The starting design was an 83-residue helical minibinder against a Nudix hydrolase domain-containing protein from the Microgenomates group.

Target sequence: MKKVATSAGGIFVKKDKDKIYLLLLKYTYIRGLGFLKGHIEKDETTEQAAIREIKEEAGLEDVKIVKKIGKVVRNTVEKNGEEVTKTIHLFLMSTSEFNHQQSEEEYDWFEYELAISRMAYKEDAEFLRKIRKNILELK

Starting binder sequence: MTIREYADEAHRLLEESLPAHAEEIVALAEEALELVAEAVENPEKYQRELEVALEENDDGGDILTQAVSFFENIRDVAEEAAQ

Predicted starting complex, target first:
């Protein structure tokens, strides 16, 4: 019997000239990329969890959902050998606070096409490919 | 080379140019996948690296499973670029 874990998170997009950048988490060991996300708490909606987790992870206070863009489902193995089905609900988000010039050790902006090749999980890379139209439609 | 060192080199090649390094990245990823498979079968041989990976695992999942997913993805992306 597989365990199930459900998380919610968000993606920020910025455009600079002809390039599109995503705000992504940097894992430590292999330095693969991932979505900023966290566990959904009791009595939270997925939207509420996504906003809360992004505020906590990115240190932001003004976080708005632009659009729900889907979910990623991964089957993985936990440290104790247990099989887990992870579901990650993802939203496009905006904030008025991204005029900072600081780099962060845990996350940074990555160019969209490079990000696809560097995602730690294949399912996350495929999700980025699937949402290309949503990404390109943002102004 | 350790699993981490394979990953570091893969990132370096990707940041330079995926199309220019496509065949090298495929070869690198295949070597890394063999190393990961060996570490799964012989964990005591790779104990120090696995201890570091455990300490630095900030995802909560199995780090060797993450490594397989990463190198399979980069191999697949590089194979497409080489065509």
């Amino acid at each position: 019997m597989k365990k199930v874990a459900t998380s919610a998170g968000g993606i920020f997009v910025k455009k600079d000239k002809d390039k599109i950048y995503l705000l992504l988490l940097k894992y430590t060991y292999i330095r693969g990329l991932g979505f900023l996300k966290g566990h959904i708490e009791k009595d939270e909606t997925t939207e509420q969890a996504a906003i809360r987790e992004i505020k906590e992870e990115a240190g932001l206070e003004d976080v708005k959902i632009v659009k729900k863009i889907g979910k990623v489902v991964r089957n993985t193995v936990e440290k104790n050998g247990e099989e887990v089905t992870k579901t990650i609900h993802l939203f496009l988000m905006s904030t008025s606070e991204f005029n900072h010039q600081q780099s962060e050790e845990e996350y940074d902006w990555f160019e969209y096409e490079l990000a696809i090749s560097r995602m730690a999980y294949k399912e996350d890379a495929e999700f980025l490919r699937k949402i290309r139209k949503n990404i390109l439609e943002l102004k | 080379m350790t699993i981490r060192e394979y990953a570091d080199e893969a990132h370096r090649l990707l940041e330079e140019s995926l199309p220019a390094h496509a065949e090298e990245i495929v070869a690198l990823a295949e070597e890394a996948l063999e190393l990961v498979a060996e570490a799964v079968e012989n964990p005591e041989k790779y104990q120090r690296e696995l201890e570091v990976a455990l300490e630095e695992n900030d995802d909560g999942g199995d780090i060797l499973t993450q490594a397989v997913s990463f190198f399979e993805n980069i191999r697949d992306v590089a194979e497409e670029a080489a065509q």

The binder's first, third and fourth helices surrounded a target loop bearing Tyr29, Ile30 and Arg31. The first and fourth also lay along target residues Ser117 to Lys122, while the binder loop preceding the fourth helix reached target Tyr27, Lys79 and Tyr121.

All structures and binding outcomes here were computed, not measured. Each step applied one or more swaps to the best design so far, called the parent.

## Step 1: Asp8

Glutamate in place of Asp8 left predicted binding essentially unchanged. On the first helix, aspartate had formed a salt bridge with target Arg31, which the longer glutamate only grazed despite its identical charge. The parent was retained.

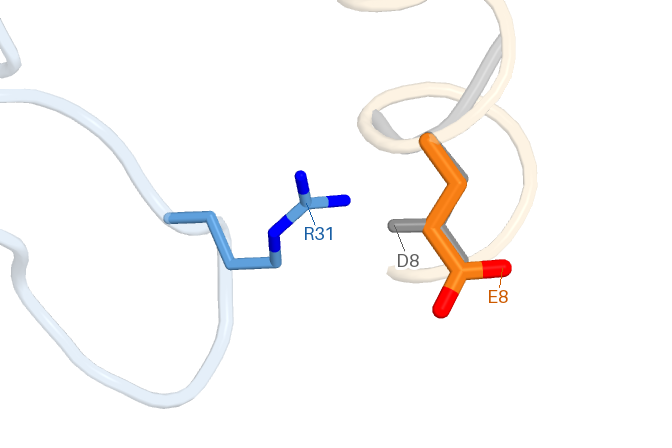
Glutamate in place of Asp8 near target Arg31, with the old side chain gray, the new one orange and target residues blue. Here and below, any dashes link polar atoms that lie close in one sampled model; a bond that most other predictions lack is treated as absent in the text.

## Step 2: Gly60

Alanine in place of Gly60 was predicted to diminish binding. This loop glycine had brushed target Glu78 and Lys79; alanine made no lasting contact, and binder Asp58 left target Tyr27. Glycine permits backbone angles that other residues resist, which the loop may have needed.

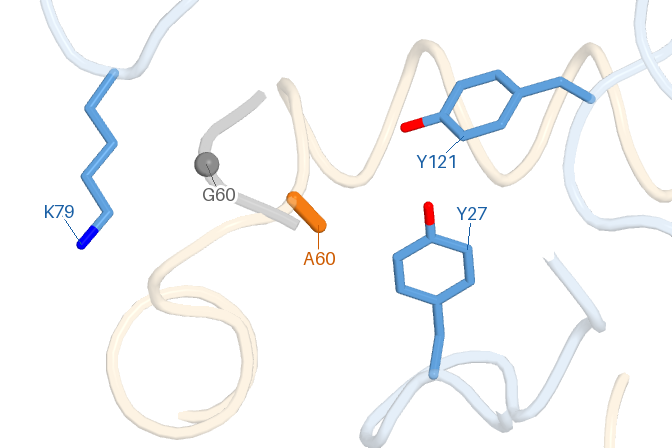
Alanine in place of Gly60, with target Tyr27, Lys79 and Tyr121.

## Step 3: Gly61

With phenylalanine in place of Gly61, the modelled interaction got stronger. Glycine had scarcely reached the target, whereas the ring packed against target Tyr27, probably burying more nonpolar surface. Binder Asp59 also gained hydrogen bonds to target Thr28. This design became the parent.

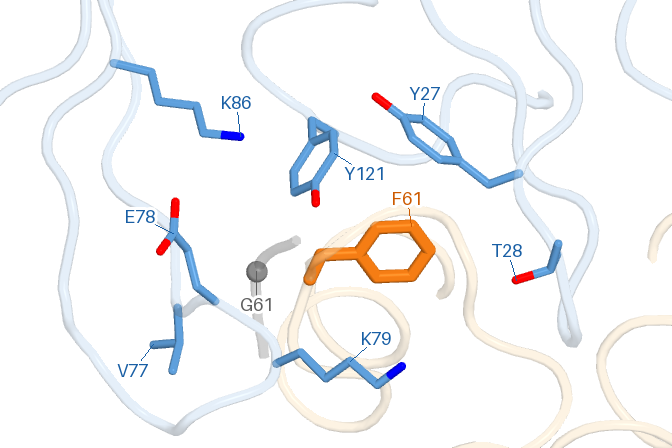
Phenylalanine in place of Gly61, with target residues including Tyr27, Thr28 and Tyr121.

## Step 4: Ala7

Glutamate in place of Ala7 was predicted to diminish binding sharply. The first-helix alanine had rested on target Ile30, and the variant could not be placed reliably. A larger, charged group probably suited this nonpolar contact poorly.

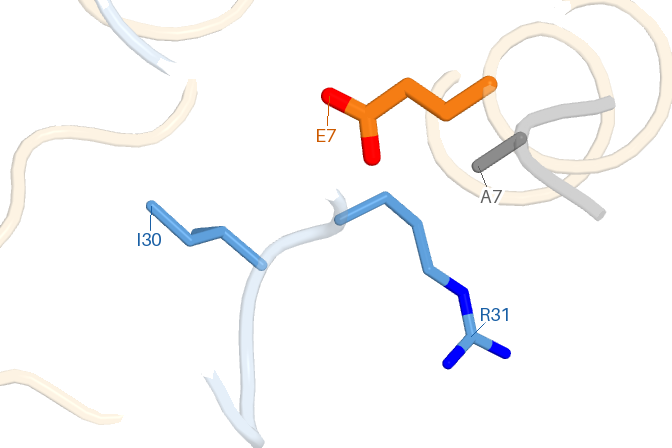
Glutamate in place of Ala7, with target Ile30 and Arg31.

## Step 5: Ala7 and Ile74

Valine in place of Ala7, together with lysine in place of Ile74, made the modelled interaction much weaker. Alanine had contacted target Ile30, while the fourth-helix isoleucine only skimmed target Ser117. Crowding by valine or disrupted binder packing around lysine could be responsible, but no dependable pose emerged to distinguish them.

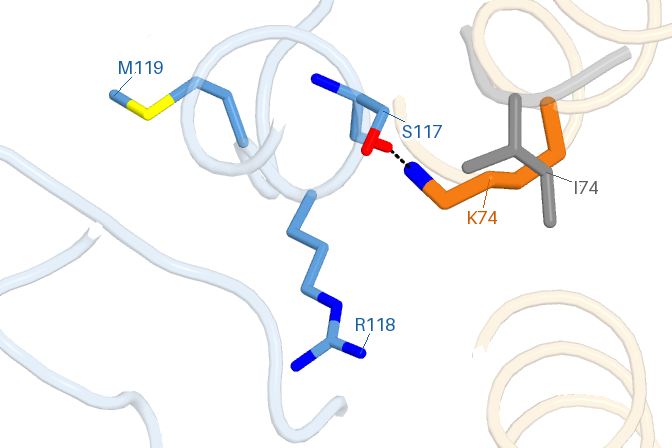
Lysine in place of Ile74, with target Ser117, Arg118 and Met119.

## Step 6: Thr65

The modelled interaction got weaker with tyrosine in place of Thr65. This fourth-helix threonine had lain against target Val77. Tyrosine packed against target Thr76 and Tyr121 and hydrogen-bonded to Glu123 and the Asn75 backbone, but binder Asn57 lost its hold on target Lys79. The bulky ring may have displaced the neighboring binder loop.

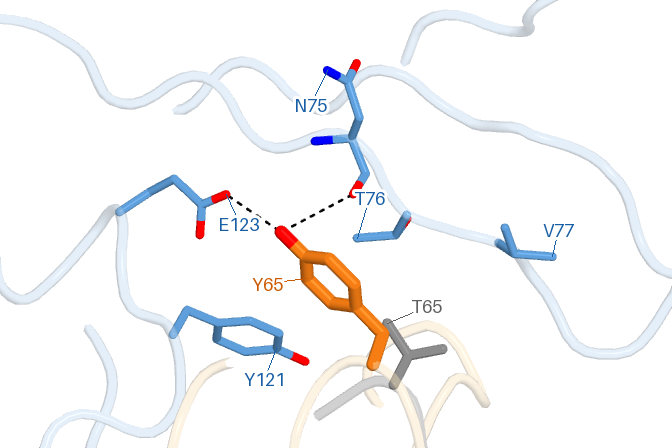
Tyrosine in place of Thr65, with target residues including Asn75, Thr76, Tyr121 and Glu123.

## Step 7: Ala7 and His11

Valine in place of Ala7 and glutamine in place of His11 were together predicted to diminish binding greatly. Valine still met target Ile30. Histidine, one helical turn along, had hydrogen-bonded to target Arg118 and the Ile30 and Arg31 backbone, whereas glutamine engaged only Arg31. That loss may have mattered, though valine could also have contributed.

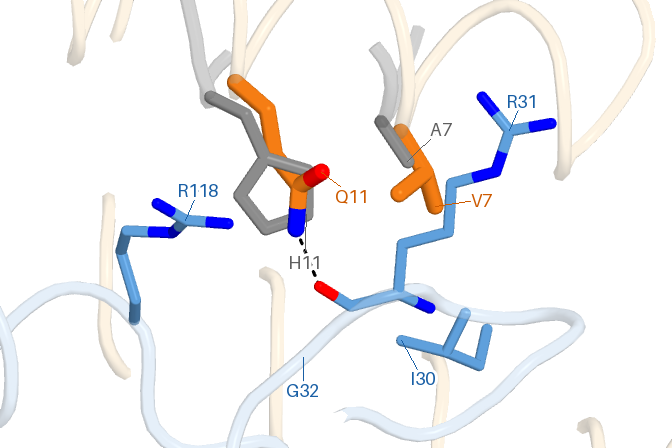
Glutamine in place of His11 and valine in place of Ala7, with target Ile30, Arg31, Gly32 and Arg118.

## Step 8: Asp62

Serine in place of Asp62 was predicted to boost binding. The loop aspartate had shared a backbone hydrogen bond with target Val77; serine instead bonded to target Glu78 through both backbone and side chain. A neutral hydroxyl plausibly suited this acidic neighbor better than another negative charge. Binder Asp58 also gained a salt bridge with target Lys86, and the swap was carried forward.

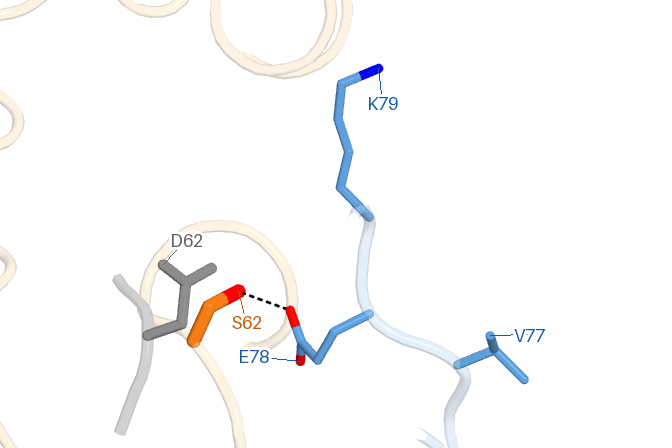
Serine in place of Asp62, with target Val77, Glu78 and Lys79.

## Step 9: Ile63

With methionine in place of Ile63, the modelled interaction weakened. At the start of the fourth helix, isoleucine had contacted both target Tyr29 and Ile30, but methionine kept only Tyr29. The unbranched side chain perhaps fitted less snugly in this parent.

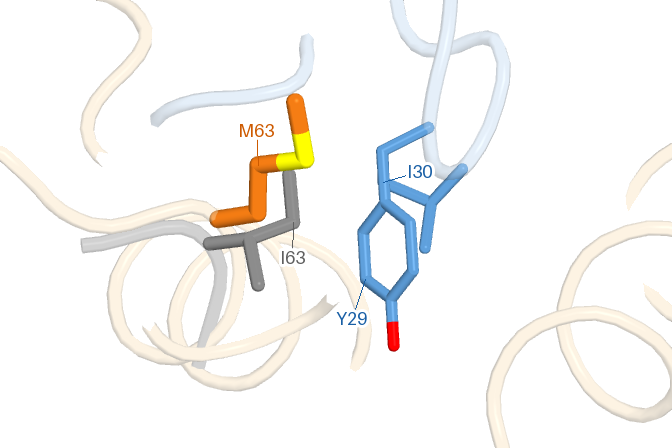
Methionine in place of Ile63, with target Tyr29 and Ile30.

## Step 10: Ile63 and Phe70

Methionine in place of Ile63, combined with histidine in place of Phe70, made the modelled interaction stronger. Methionine again contacted only target Tyr29. On the fourth helix, histidine gave up phenylalanine's contact with target Gly32, kept those with Ile30, Arg118 and Ala120, and added a hydrogen bond to the Met119 backbone. Binder His11 lost hydrogen bonds.

Since methionine alone had been unfavorable, the gain pointed to histidine, whose polar ring could both pack and bond, although it was never tried without methionine. Both swaps entered the parent.

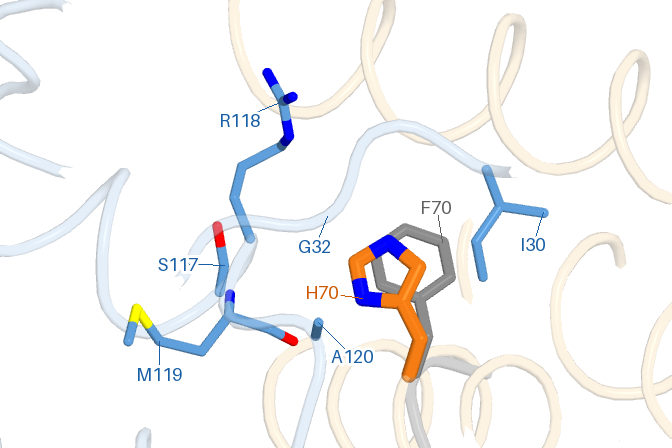
Histidine in place of Phe70, with target residues including Ile30, Arg118, Met119 and Ala120.

## Step 11: Val40 and Asn73

Isoleucine in place of Val40 and histidine in place of Asn73 were jointly predicted to diminish binding. The second-helix valine had held target Lys79, but isoleucine made no persistent contact. On the fourth helix, histidine preserved asparagine's hydrogen bond to the target backbone at Ile116 but lost the one at Ser117. Either loss could have contributed.

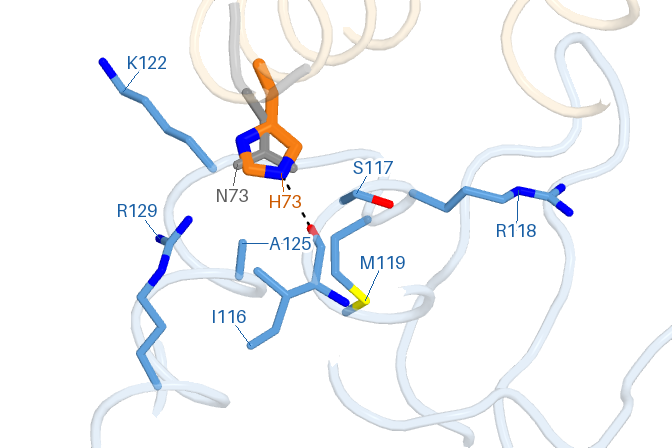
Histidine in place of Asn73, with target residues including Ile116, Ser117 and Lys122.

## Step 12: Gly60

Serine in place of Gly60 gave a weaker modelled interaction. Glycine had lightly touched target Lys3, Glu78 and Val84. Serine found no steady partner, and binder Asp58 lost its bonds to target Lys86 and Tyr121, again suggesting that a side chain here disturbed the loop.

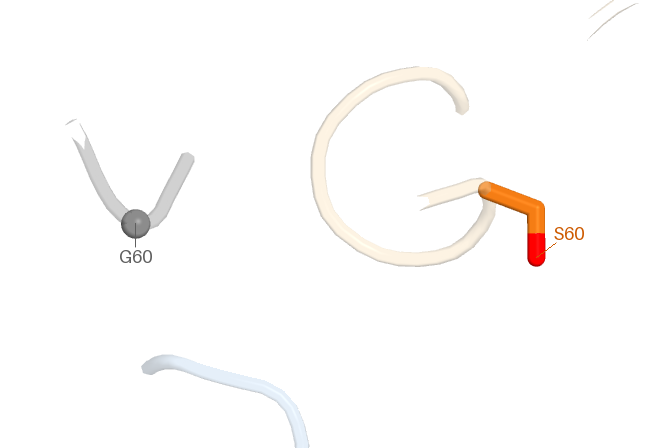
Serine in place of Gly60, with the old binder overlaid on the new pose and no target residue close enough to draw.

## Step 13: His11

The modelled interaction became far weaker with arginine in place of His11. Histidine had packed against target Arg31 and Arg118. Arginine kept those contacts but brought its positive charge close to theirs, making repulsion a likely cause.

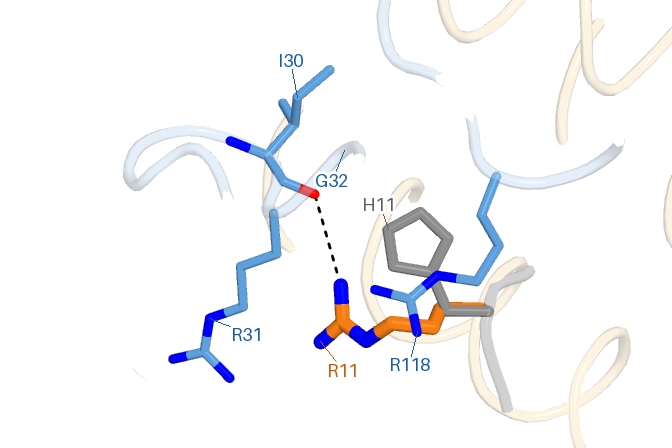
Arginine in place of His11, with target residues including Arg31 and Arg118.

## Step 14: Phe61

Leucine in place of Phe61 was predicted to diminish binding. By now the ring nestled among target Arg74, Asn75, Thr76, Val84, Lys86 and Tyr121. Leucine reached only Tyr121, and binder Asp58 lost its salt bridge with target Lys86. The site appeared to need a broad ring as well as nonpolar character.

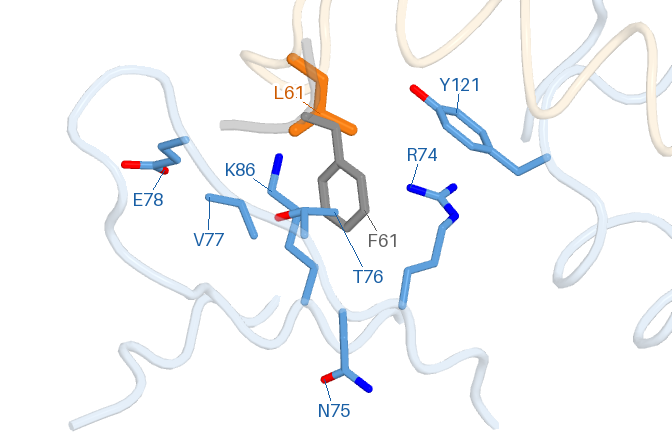
Leucine in place of Phe61, with target residues including Arg74, Thr76, Lys86 and Tyr121.

## Step 15: Leu14 and Asp59

Tyrosine in place of both Leu14 and Asp59 made the modelled interaction much weaker. On the first helix, Tyr14 kept leucine's contact with target Ser117 and added Leu114 and the Glu113 backbone. In the loop, Tyr59 traded aspartate's bonds with target His39 and Lys86 for contacts with Glu78 and Lys79, while binder Asp58 moved near the like-charged target Glu78. Lost charge pairing was a plausible cause, but neither swap was tested alone.

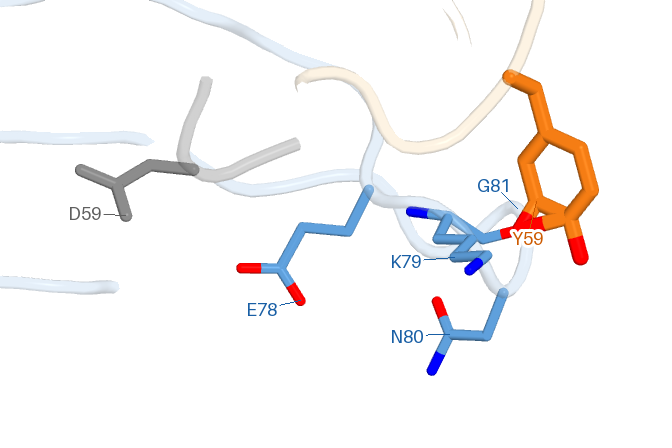
Tyrosine in place of Asp59 near target Glu78 and Lys79, with the old binder overlaid on the new pose.

## Step 16: His11 and Ala53

Valine in place of His11, with serine in place of Ala53, was predicted to diminish binding severely. Histidine had contacted target Arg31 and Arg118, and the third-helix alanine target Tyr29. Shortening the former or making the latter polar might have loosened the fit, but the pose was too uncertain to tell.

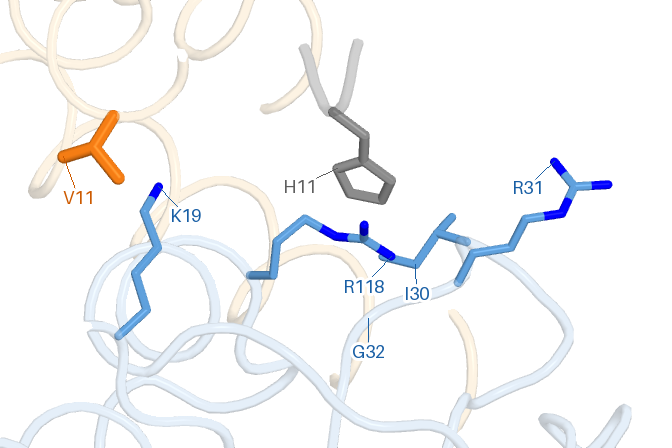
Valine in place of His11, overlaid on the earlier design's pose, with target residues including Arg31 and Arg118.

## Step 17: Ala67 and Ser69

With glutamate in place of Ala67 and alanine in place of Ser69, the modelled interaction got far weaker. Both sat on the fourth helix, where Ala67 had grazed target Ile30 and Ser69 had hydrogen-bonded to the target's Lys122 backbone. No reliable pose was obtained; burying a charge or removing the hydroxyl were both possible explanations.

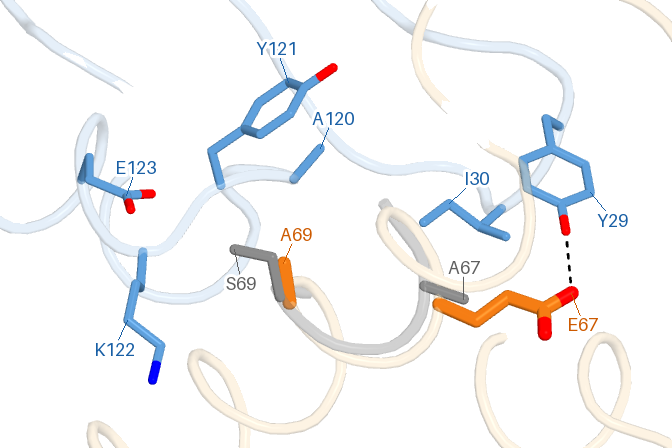
Alanine in place of Ser69 and glutamate in place of Ala67, with target residues including Ile30, Tyr121 and Lys122.

## Step 18: Gly60

Methionine in place of Gly60 was predicted to diminish binding. It replaced glycine's faint contacts with nothing stable, and the salt bridges from binder Asp8 to target Arg31 and binder Asp58 to target Lys86 disappeared. Small, polar and long side chains had all been unfavorable here, consistent with a backbone requirement for glycine.

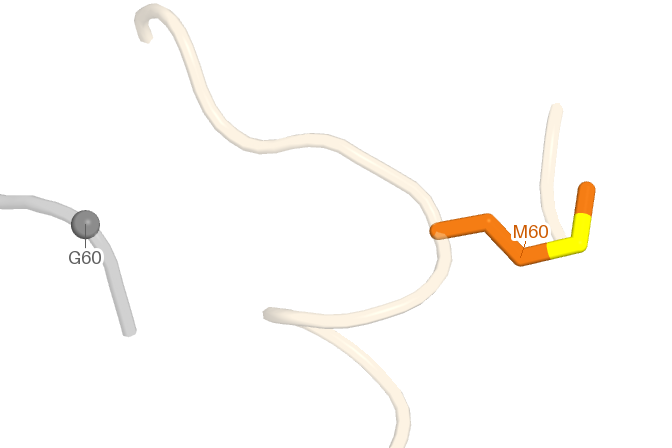
Methionine in place of Gly60, with the old binder overlaid on the new pose and no target residue within drawing range.

## Step 19: Pro43

Tyrosine in place of Pro43 weakened the modelled interaction considerably. This third-helix proline had only brushed target Lys79, and the variant had no trustworthy pose. The contacts did not explain so large an effect, though proline may have helped shape the binder.

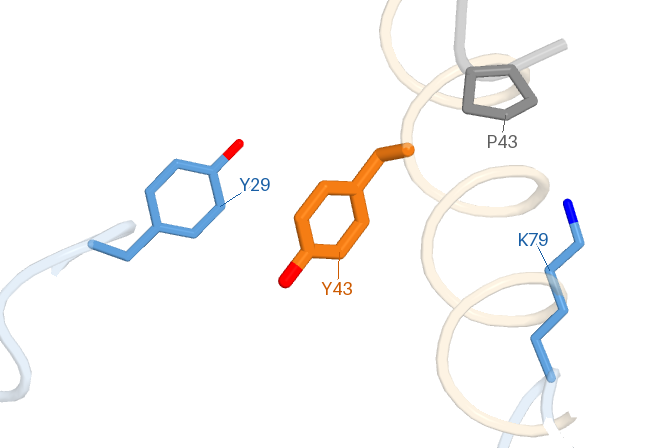
Tyrosine in place of Pro43, overlaid on the earlier design's pose, with target Tyr29 and Lys79.

## The final design

The best design came from step 10 and carried Phe61, Ser62, Met63 and His70. Its modelled interaction was much stronger than the starting design's, with a confidently predicted interface.

Final binder sequence: MTIREYADEAHRLLEESLPAHAEEIVALAEEALELVAEAVENPEKYQRELEVALEENDDGFSMLTQAVSHFENIRDVAEEAAQ

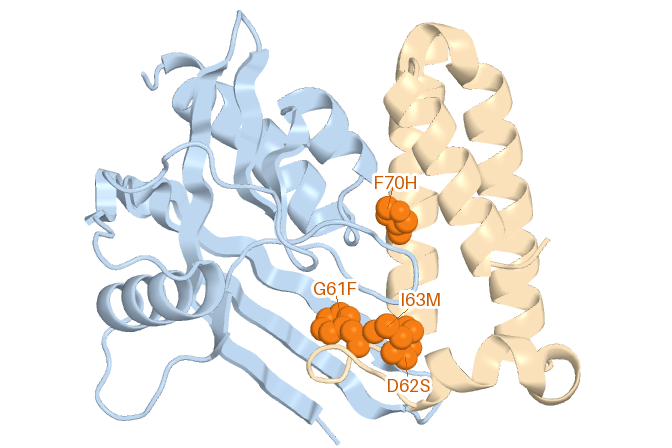
The final complex, with the target pale blue, the binder pale orange and side chains differing from the start as orange spheres.

The predictions favored a binder loop with acidic Asp58 and Asp59 facing target Lys86, glycine at 60, an aromatic ring at 61 against the target's strands and Tyr121, and a small hydroxyl at 62 for target Glu78.

On the helices, they favored small, nonpolar Ala7 against target Ile30, His11 beside target Arg31 and Arg118, and acidic Asp8 and Glu15 to pair with those arginines. Binder Ala53 and Met63 supplied nonpolar contact with target Tyr29, although methionine was favored only alongside His70. That histidine, with binder Ser69 and Asn73, provided hydrogen bonds to the target backbone between Ile116 and Lys122.

The predictions disfavored negative charge at binder position 7, positive charge at 11, any tested side chain at 60, leucine at 61, and tyrosine at 43 or 65, even where the new residue added contacts of its own.